The target is the bacterial ribonuclease VapC: MNGHLLDTNILSELRKAARCNPGVRTWIESADPDGLFVSVLVLGEIRQGIERIKQRDARQATTLERWLQRLSTQFEDRILGVDKRVADQWGRMGLRQPVPTLNALIAATAMVHDLIVVSRDESGYRNTGARLLNPFSML

The starting design is a 93-residue minibinder: GDDDEEARLRRKLRQYKRKTKRLIRAAFADIGDDDAEDYFFDRVDGAEDIDDLERQAHDLRRFVRDYHDRHPDFDKARYLRALLRIQLALLSV

Here is the predicted structure of the unmutated complex.
Amino acid sequence: MNGHLLDTNILSELRKAARCNPGVRTWIESADPDGLFVSVLVLGEIRQGIERIKQRDARQATTLERWLQRLSTQFEDRILGVDKRVADQWGRMGLRQPVPTLNALIAATAMVHDLIVVSRDESGYRNTGARLLNPFSML
Amino acid sequence: GDDDEEARLRRKLRQYKRKTKRLIRAAFADIGDDDAEDYFFDRVDGAEDIDDLERQAHDLRRFVRDYHDRHPDFDKARYLRALLRIQLALLSV
């Protein structure tokens, strides 16, 4: 059974509880909990978002801070870093088309660990060679 | 306001404490470890806020996984799936 590497847009959607997209909710409810992973890069993206709004909306920044902490606790041993293997995979991909560096590194992480990237951003991963699942479109 | 938000958090805390306690009873009926059952039940029952409940859920997840490592015939997927639903709900509170 293949594991899954969750992109930021999936984690953001899961935060919505009852308002969560039905395809995403159905998919996550049937998923293997031990097979769900998160990249440190996604945690970094969330931190960047917090820092961008901190001065404008302190209450929302506090809410996002709690969310980030809960994600870190929930995924503790399933948070994947960018080590030598991932960096090497990224270098070997030889991407000829523009792919955002962050997407390329997330794709490389997925390929090293034999994971399926789960994301709404199909175009962002199309040319990376990573396998992709978009649960937003499933229902 | 702040009072409305606190009331909402207390309702969510009660709701998810109940769900987690039911899960503990179900899982430990299969596991058969009364001391561990009482430990987790008491910690969840005593959780003071959502963050505390999240920590207890995380510890419970780890216990269930470790139990399965020693008892491969134990159906951990059933209980870990139920626990994941609780943990995901706590993300949104």
């Amino acid at each position: 059974m293949n594991g899954h590497l969750l992109d930021t847009n999936i984690l953001s959607e899961l935060r919505k509880a009852a308002r969560c997209n039905p395809g995403v909710r159905t998919w996550i409810e049937s998923a293997d909990p031990d097979g769900l992973f998160v990249s440190v890069l996604v945690l970094g993206e969330i931190r960047q978002g917090i820092e961008r709004i901190k001065q404008r909306d302190a209450r929302q920044a506090t809410t996002l801070e709690r969310w980030l902490q809960r994600l870190s606790t929930q995924f503790e041993d399933r948070i994947l870093g960018v080590d030598k293997r991932v960096a090497d995979q990224w270098g070997r991909m030889g991407l000829r088309q523009p792919v955002p560096t962050l997407n390329a590194l997330i794709a490389a992480t997925a390929m090293v660990h034999d994971l399926i990237v789960v994301s709404r951003d199909e175009s962002g991963y199309r040319n990376t060679g990573a396998r992709l699942l978009n649960p937003f479109s499933m229902l | 306001g702040d009072d409305d938000e606190e009331a909402r958090l207390r309702r969510k805390l009660r709701q998810y404490k109940r769900k987690t306690k039911r899960l503990i009873r179900a899982a430990f009926a299969d596991i058969g470890d009364d001391d561990a059952e009482d430990y987790f039940f008491d910690r969840v029952d005593g959780a003071e806020d959502i963050d505390d409940l999240e920590r207890q859920a995380h510890d419970l997840r780890r216990f269930v996984r470790d139990y399965h490592d020693r008892h491969p015939d134990f159906d951990k997927a059933r209980y870990l799936r139920a626990l994941l639903r609780i943990q995901l709900a706590l993300l949104s509170v």

The binder lays its third and fourth helices across a site with mixed chemistry. The target offers nonpolar surface at I28, P33, W67 and L71, polar side chains at T73 and Q74, an acidic group made of D34, E76 and D77, and positive charges at R15, R70 and R78. All structures and effects on binding described here are computed, not measured. Each variant is built on the running best, initially the starting design, and compared with it.

What happens to affinity when L91V is introduced into the binder?

Prediction: Affinity falls sharply. Binder L91, near the end of helix 4, nestles against target W67, R70, L71 and Q74. Valine yields no reliable bound structure, perhaps because it is too short to fill that patch.

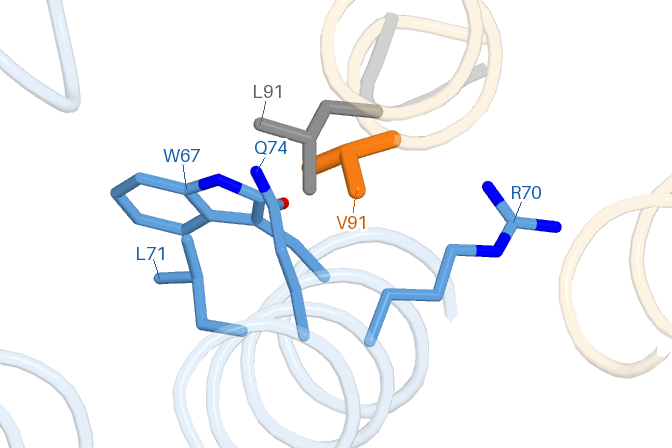
L91V beside target W67, R70, L71 and Q74, with the old side chain in gray, the new one in orange and target residues in blue. Throughout, dashed lines are the polar contacts of just the one model drawn; a bond that most other predictions lack is treated as absent in the text.

True or false: R61D strengthens binding to the target.

Prediction: False; binding gets much weaker. Binder R61, on helix 3, forms salt bridges with target D34 and D77, despite lying near target R78. Aspartate probably turns those attractions into repulsion, and the binder's placement becomes uncertain.

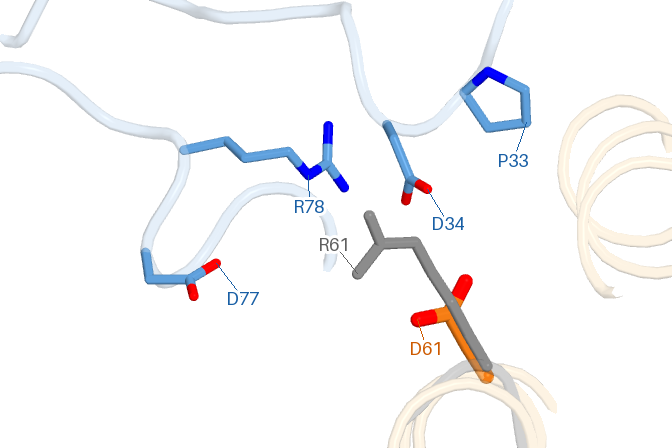
R61D with target P33, D34, D77 and R78.

Can L84I be regarded as beneficial?

Prediction: No, it is detrimental. Binder L84, on helix 4, rests against target P33, while the variant has no dependable fit. Isoleucine is equally large but branches closer to the backbone, so shape seems to matter here.

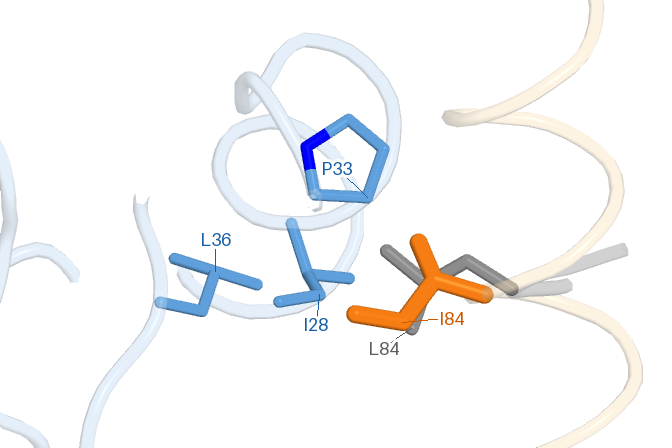
L84I with target I28, P33 and L36.

Would you keep or drop the variant combining H58A and L88N?

Prediction: Drop it; binding suffers badly. Binder H58 hydrogen-bonds to target E76 and the backbone of T73, while binder L88 covers target I28. No convincing complex emerges, and either the lost hydrogen bonding or the lost nonpolar side chain could be responsible.

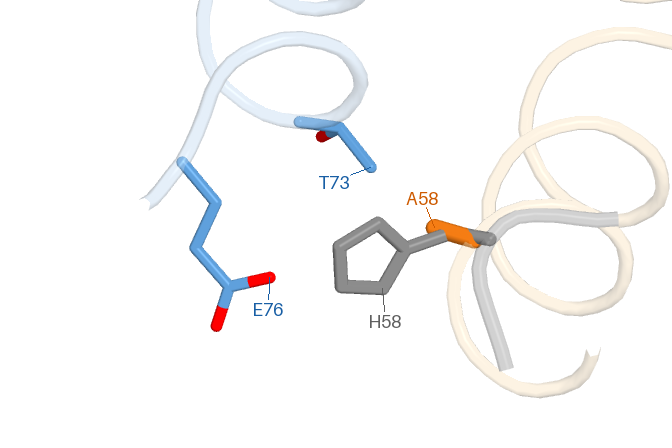
H58A with target T73 and E76.

Does binding go down after Q87V?

Prediction: Yes, it goes down. Binder Q87, on helix 4, lies against target Q74 and shares a backbone hydrogen bond with it. Valine's contacts are uncertain, but a short, nonpolar side chain plausibly suits this polar neighbor less well.

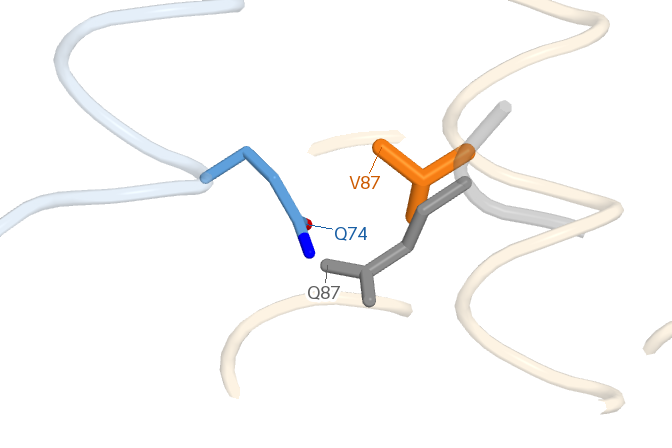
Q87V with target Q74.

How does affinity respond to L80A?

Prediction: Affinity falls. Binder L80 is another helix 4 leucine touching target P33. The alanine variant cannot be placed reliably, and probably offers too little surface to cover the proline ring.

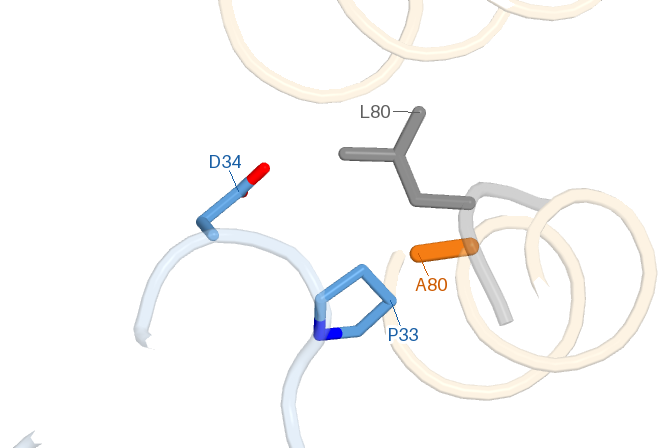
L80A with target P33 and D34.

True or false: A77N strengthens binding.

Prediction: True, binding improves. Binder A77, on helix 4, has no consistent target contact, whereas asparagine grazes target D32 and P33. The extra reach may help, though such light contact hardly explains the gain. A77N joins the running best.

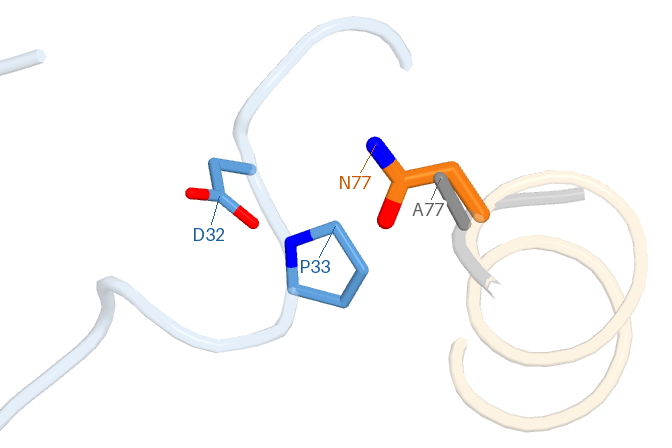
A77N with target D32 and P33.

Do H58Y and S92E together benefit engagement of the target?

Prediction: No, they are strongly detrimental. Binder H58 hydrogen-bonds to target T73 and E76, and binder S92 touches target R15. Glutamate might seem a natural partner for that arginine, yet no trustworthy complex results. Tyrosine's bulk or the new charge could be at fault.

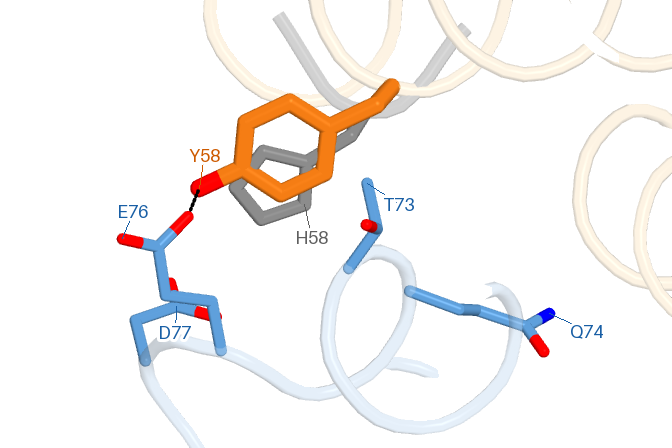
H58Y with target T73, Q74, E76 and D77.

Would you keep or drop H58L paired with K76R?

Prediction: Either way; binding hardly shifts. Binder L58 still touches target T73 but lacks histidine's hydrogen bonds, and binder R76 preserves the salt bridge to target D34 while adding packing. Gains and losses across the interface may cancel. The running best stays as it is.

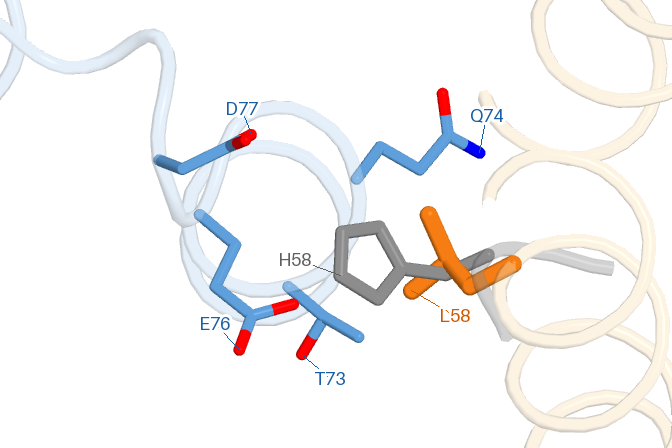
H58L with target T73, Q74, E76 and D77.

Does binding decline after E54Y and L80F?

Prediction: Yes, it declines. Binder position 54, on helix 3, shifts its contact from target T73 to Q74, and binder F80 reaches target S30 as well as P33. However, binder R61 and R65 lose their salt bridges to target D77, suggesting that one or both rings disturb the fit.

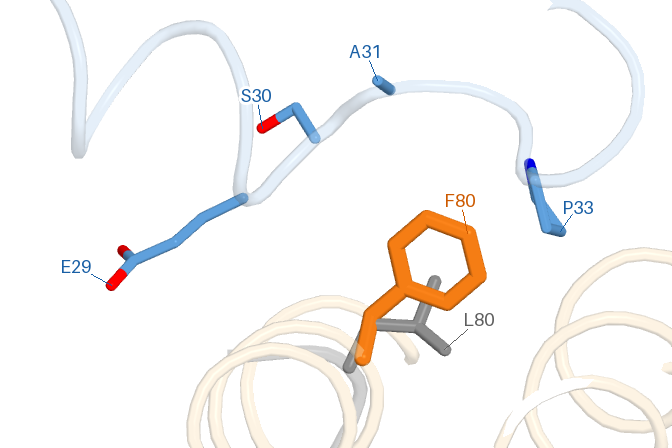
L80F with target E29, S30, A31 and P33, the old binder overlaid on the new pose.

What happens to affinity with I50E and S92D?

Prediction: Affinity falls steeply. Binder I50 leans on target R70, and binder S92 on target R15. Acids beside arginines look attractive, but the variant has no clear binding position. Lost nonpolar packing at 50 or a poorly tolerated acid at 92 could explain it.

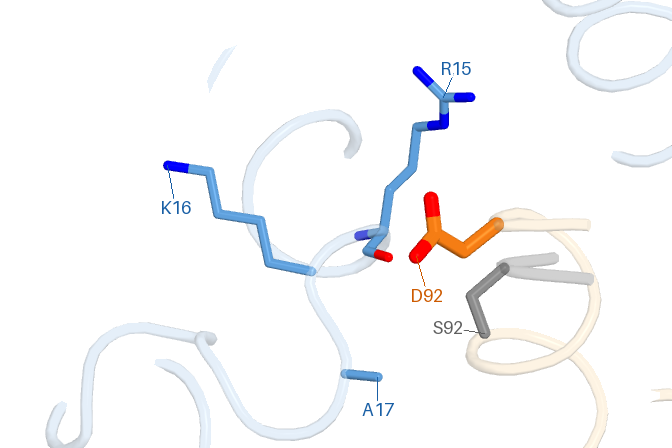
S92D with target R15, K16 and A17.

True or false: D51T tightens binding.

Prediction: False; binding is essentially unchanged. Binder D51, on helix 3, gives up its salt bridge with target R70, and threonine only brushes target Q69. New contacts, including a bridge from binder R55 to target E76, may compensate. The replacement is not carried forward.

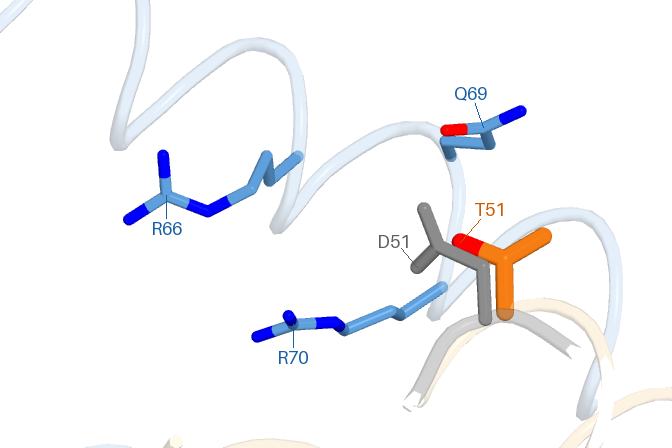
D51T with target R66, Q69 and R70.

Can R65H with R81L be considered beneficial?

Prediction: No, the pair is highly detrimental. Binder R65 pairs with target D77, while binder R81 hydrogen-bonds to the backbone of target S30 and A31 and touches P33. The new contacts are unresolved. Both replacements sacrifice arginine's reach and charge, so either could cause the loss.

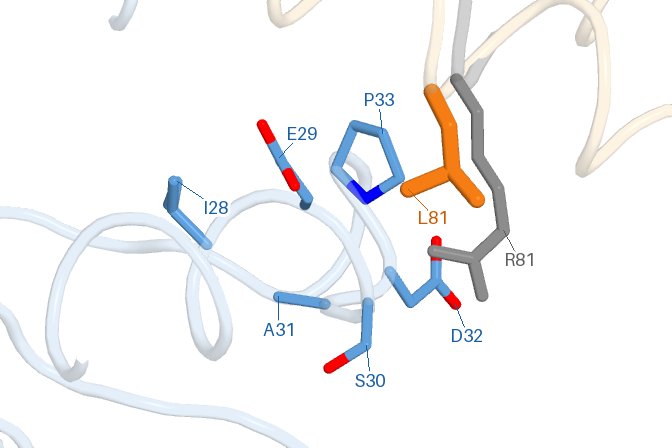
R81L with the target stretch from I28 to P33.

Would you keep the R61A variant or drop it?

Prediction: Drop it; binding suffers. Alanine cannot reproduce the salt bridges from binder R61 to target D34 and D77, and the bound arrangement is uncertain. Together with R61D, this suggests that the arginine itself contributes.

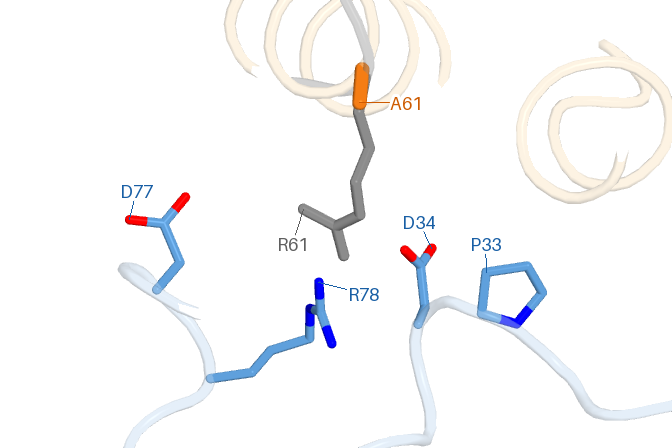
R61A with target P33, D34, D77 and R78.

Does binding go down after D51A?

Prediction: No, it stays about level. The salt bridge to target R70 disappears, and binder A51 makes no lasting contact. As with threonine, the bridge appears dispensable, possibly because other contacts adjust. The running best retains D51.

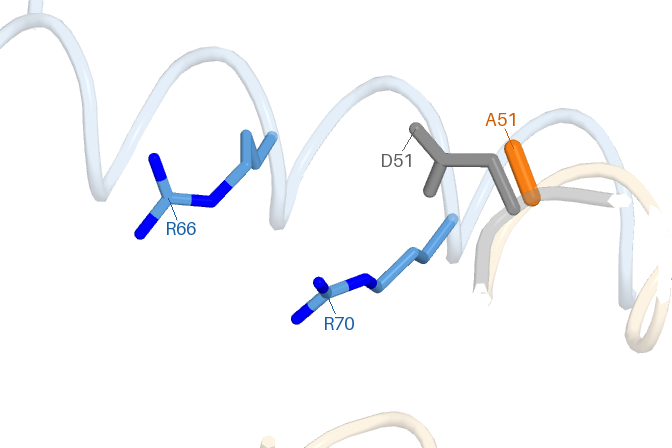
D51A with target R66 and R70.

What does Q87E do to affinity?

Prediction: Affinity rises. Glutamate keeps glutamine's packing and backbone hydrogen bond with target Q74, so the local contacts do not explain the gain. Elsewhere, binder R65 gains a salt bridge to target D34, while binder R61 trades its bridges for a hydrogen bond to the backbone of target P33. Q87E joins A77N in the running best.

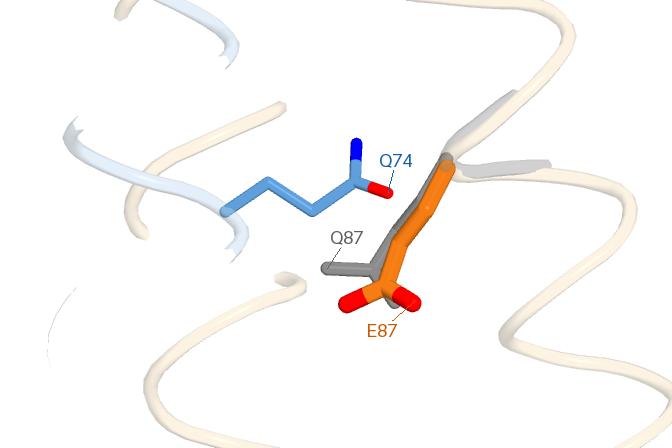
Q87E with target Q74.

True or false: E54M together with L83V strengthens binding.

Prediction: True, binding improves greatly. Binder E54 touches target R70 and T73 and hydrogen-bonds to the backbone of Q74; methionine instead lies against T73 and Q74. Binder R55 also gains a salt bridge to target E76. Binder position 83 has no regular target contact before or after, which makes methionine's flexible packing a tempting explanation, but neither replacement is tested alone. Both are carried forward.

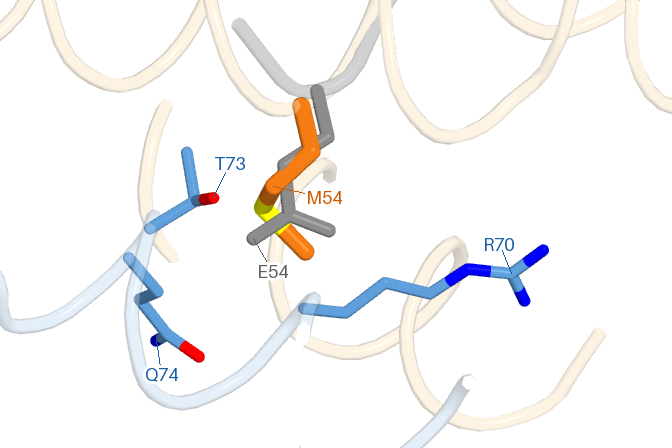
E54M with target R70, T73 and Q74.

The best design overall carries E54M, A77N, L83V and Q87E, and is predicted to bind far better than the start: GDDDEEARLRRKLRQYKRKTKRLIRAAFADIGDDDAEDYFFDRVDGAEDIDDLMRQAHDLRRFVRDYHDRHPDFDKNRYLRAVLRIELALLSV

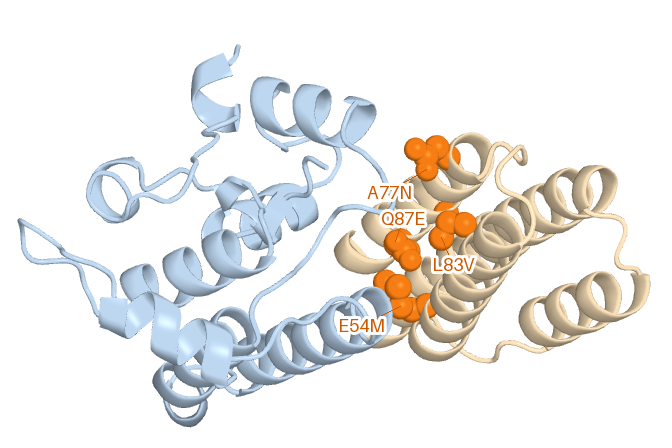
The final complex, with the target in pale blue, the binder in pale orange and the changed side chains as orange spheres.

So what does VapC want from a binder? On helix 4, the predictions favor leucines: L80 and L84 over target P33, and L91 against target R70 and L71. Shortening L80 or L91, or moving the branch of L84, costs predicted affinity. Binder L88, against target L14 and I28, probably belongs to this group, though it is never replaced alone. On the same helix, the predictions prefer asparagine to alanine at 77, and glutamate to glutamine or valine at 87.

On helix 3, they favor arginine at 61, facing the target's acidic group, and methionine at 54 over target T73 and Q74, in combination with binder V83 on the neighboring helix. Binder R65 and R81 look worth preserving, although the evidence covers them only as a pair. Binder position 51 is forgiving, and leucine at 58 is tolerated alongside K76R.

The predictions argue against removing or reversing the charge at binder position 61. They also disfavor every tested combination that puts a large aromatic ring at binder position 54, 58 or 80, or an acid at 50 or 92, so a nearby opposite charge is not enough to recommend a replacement.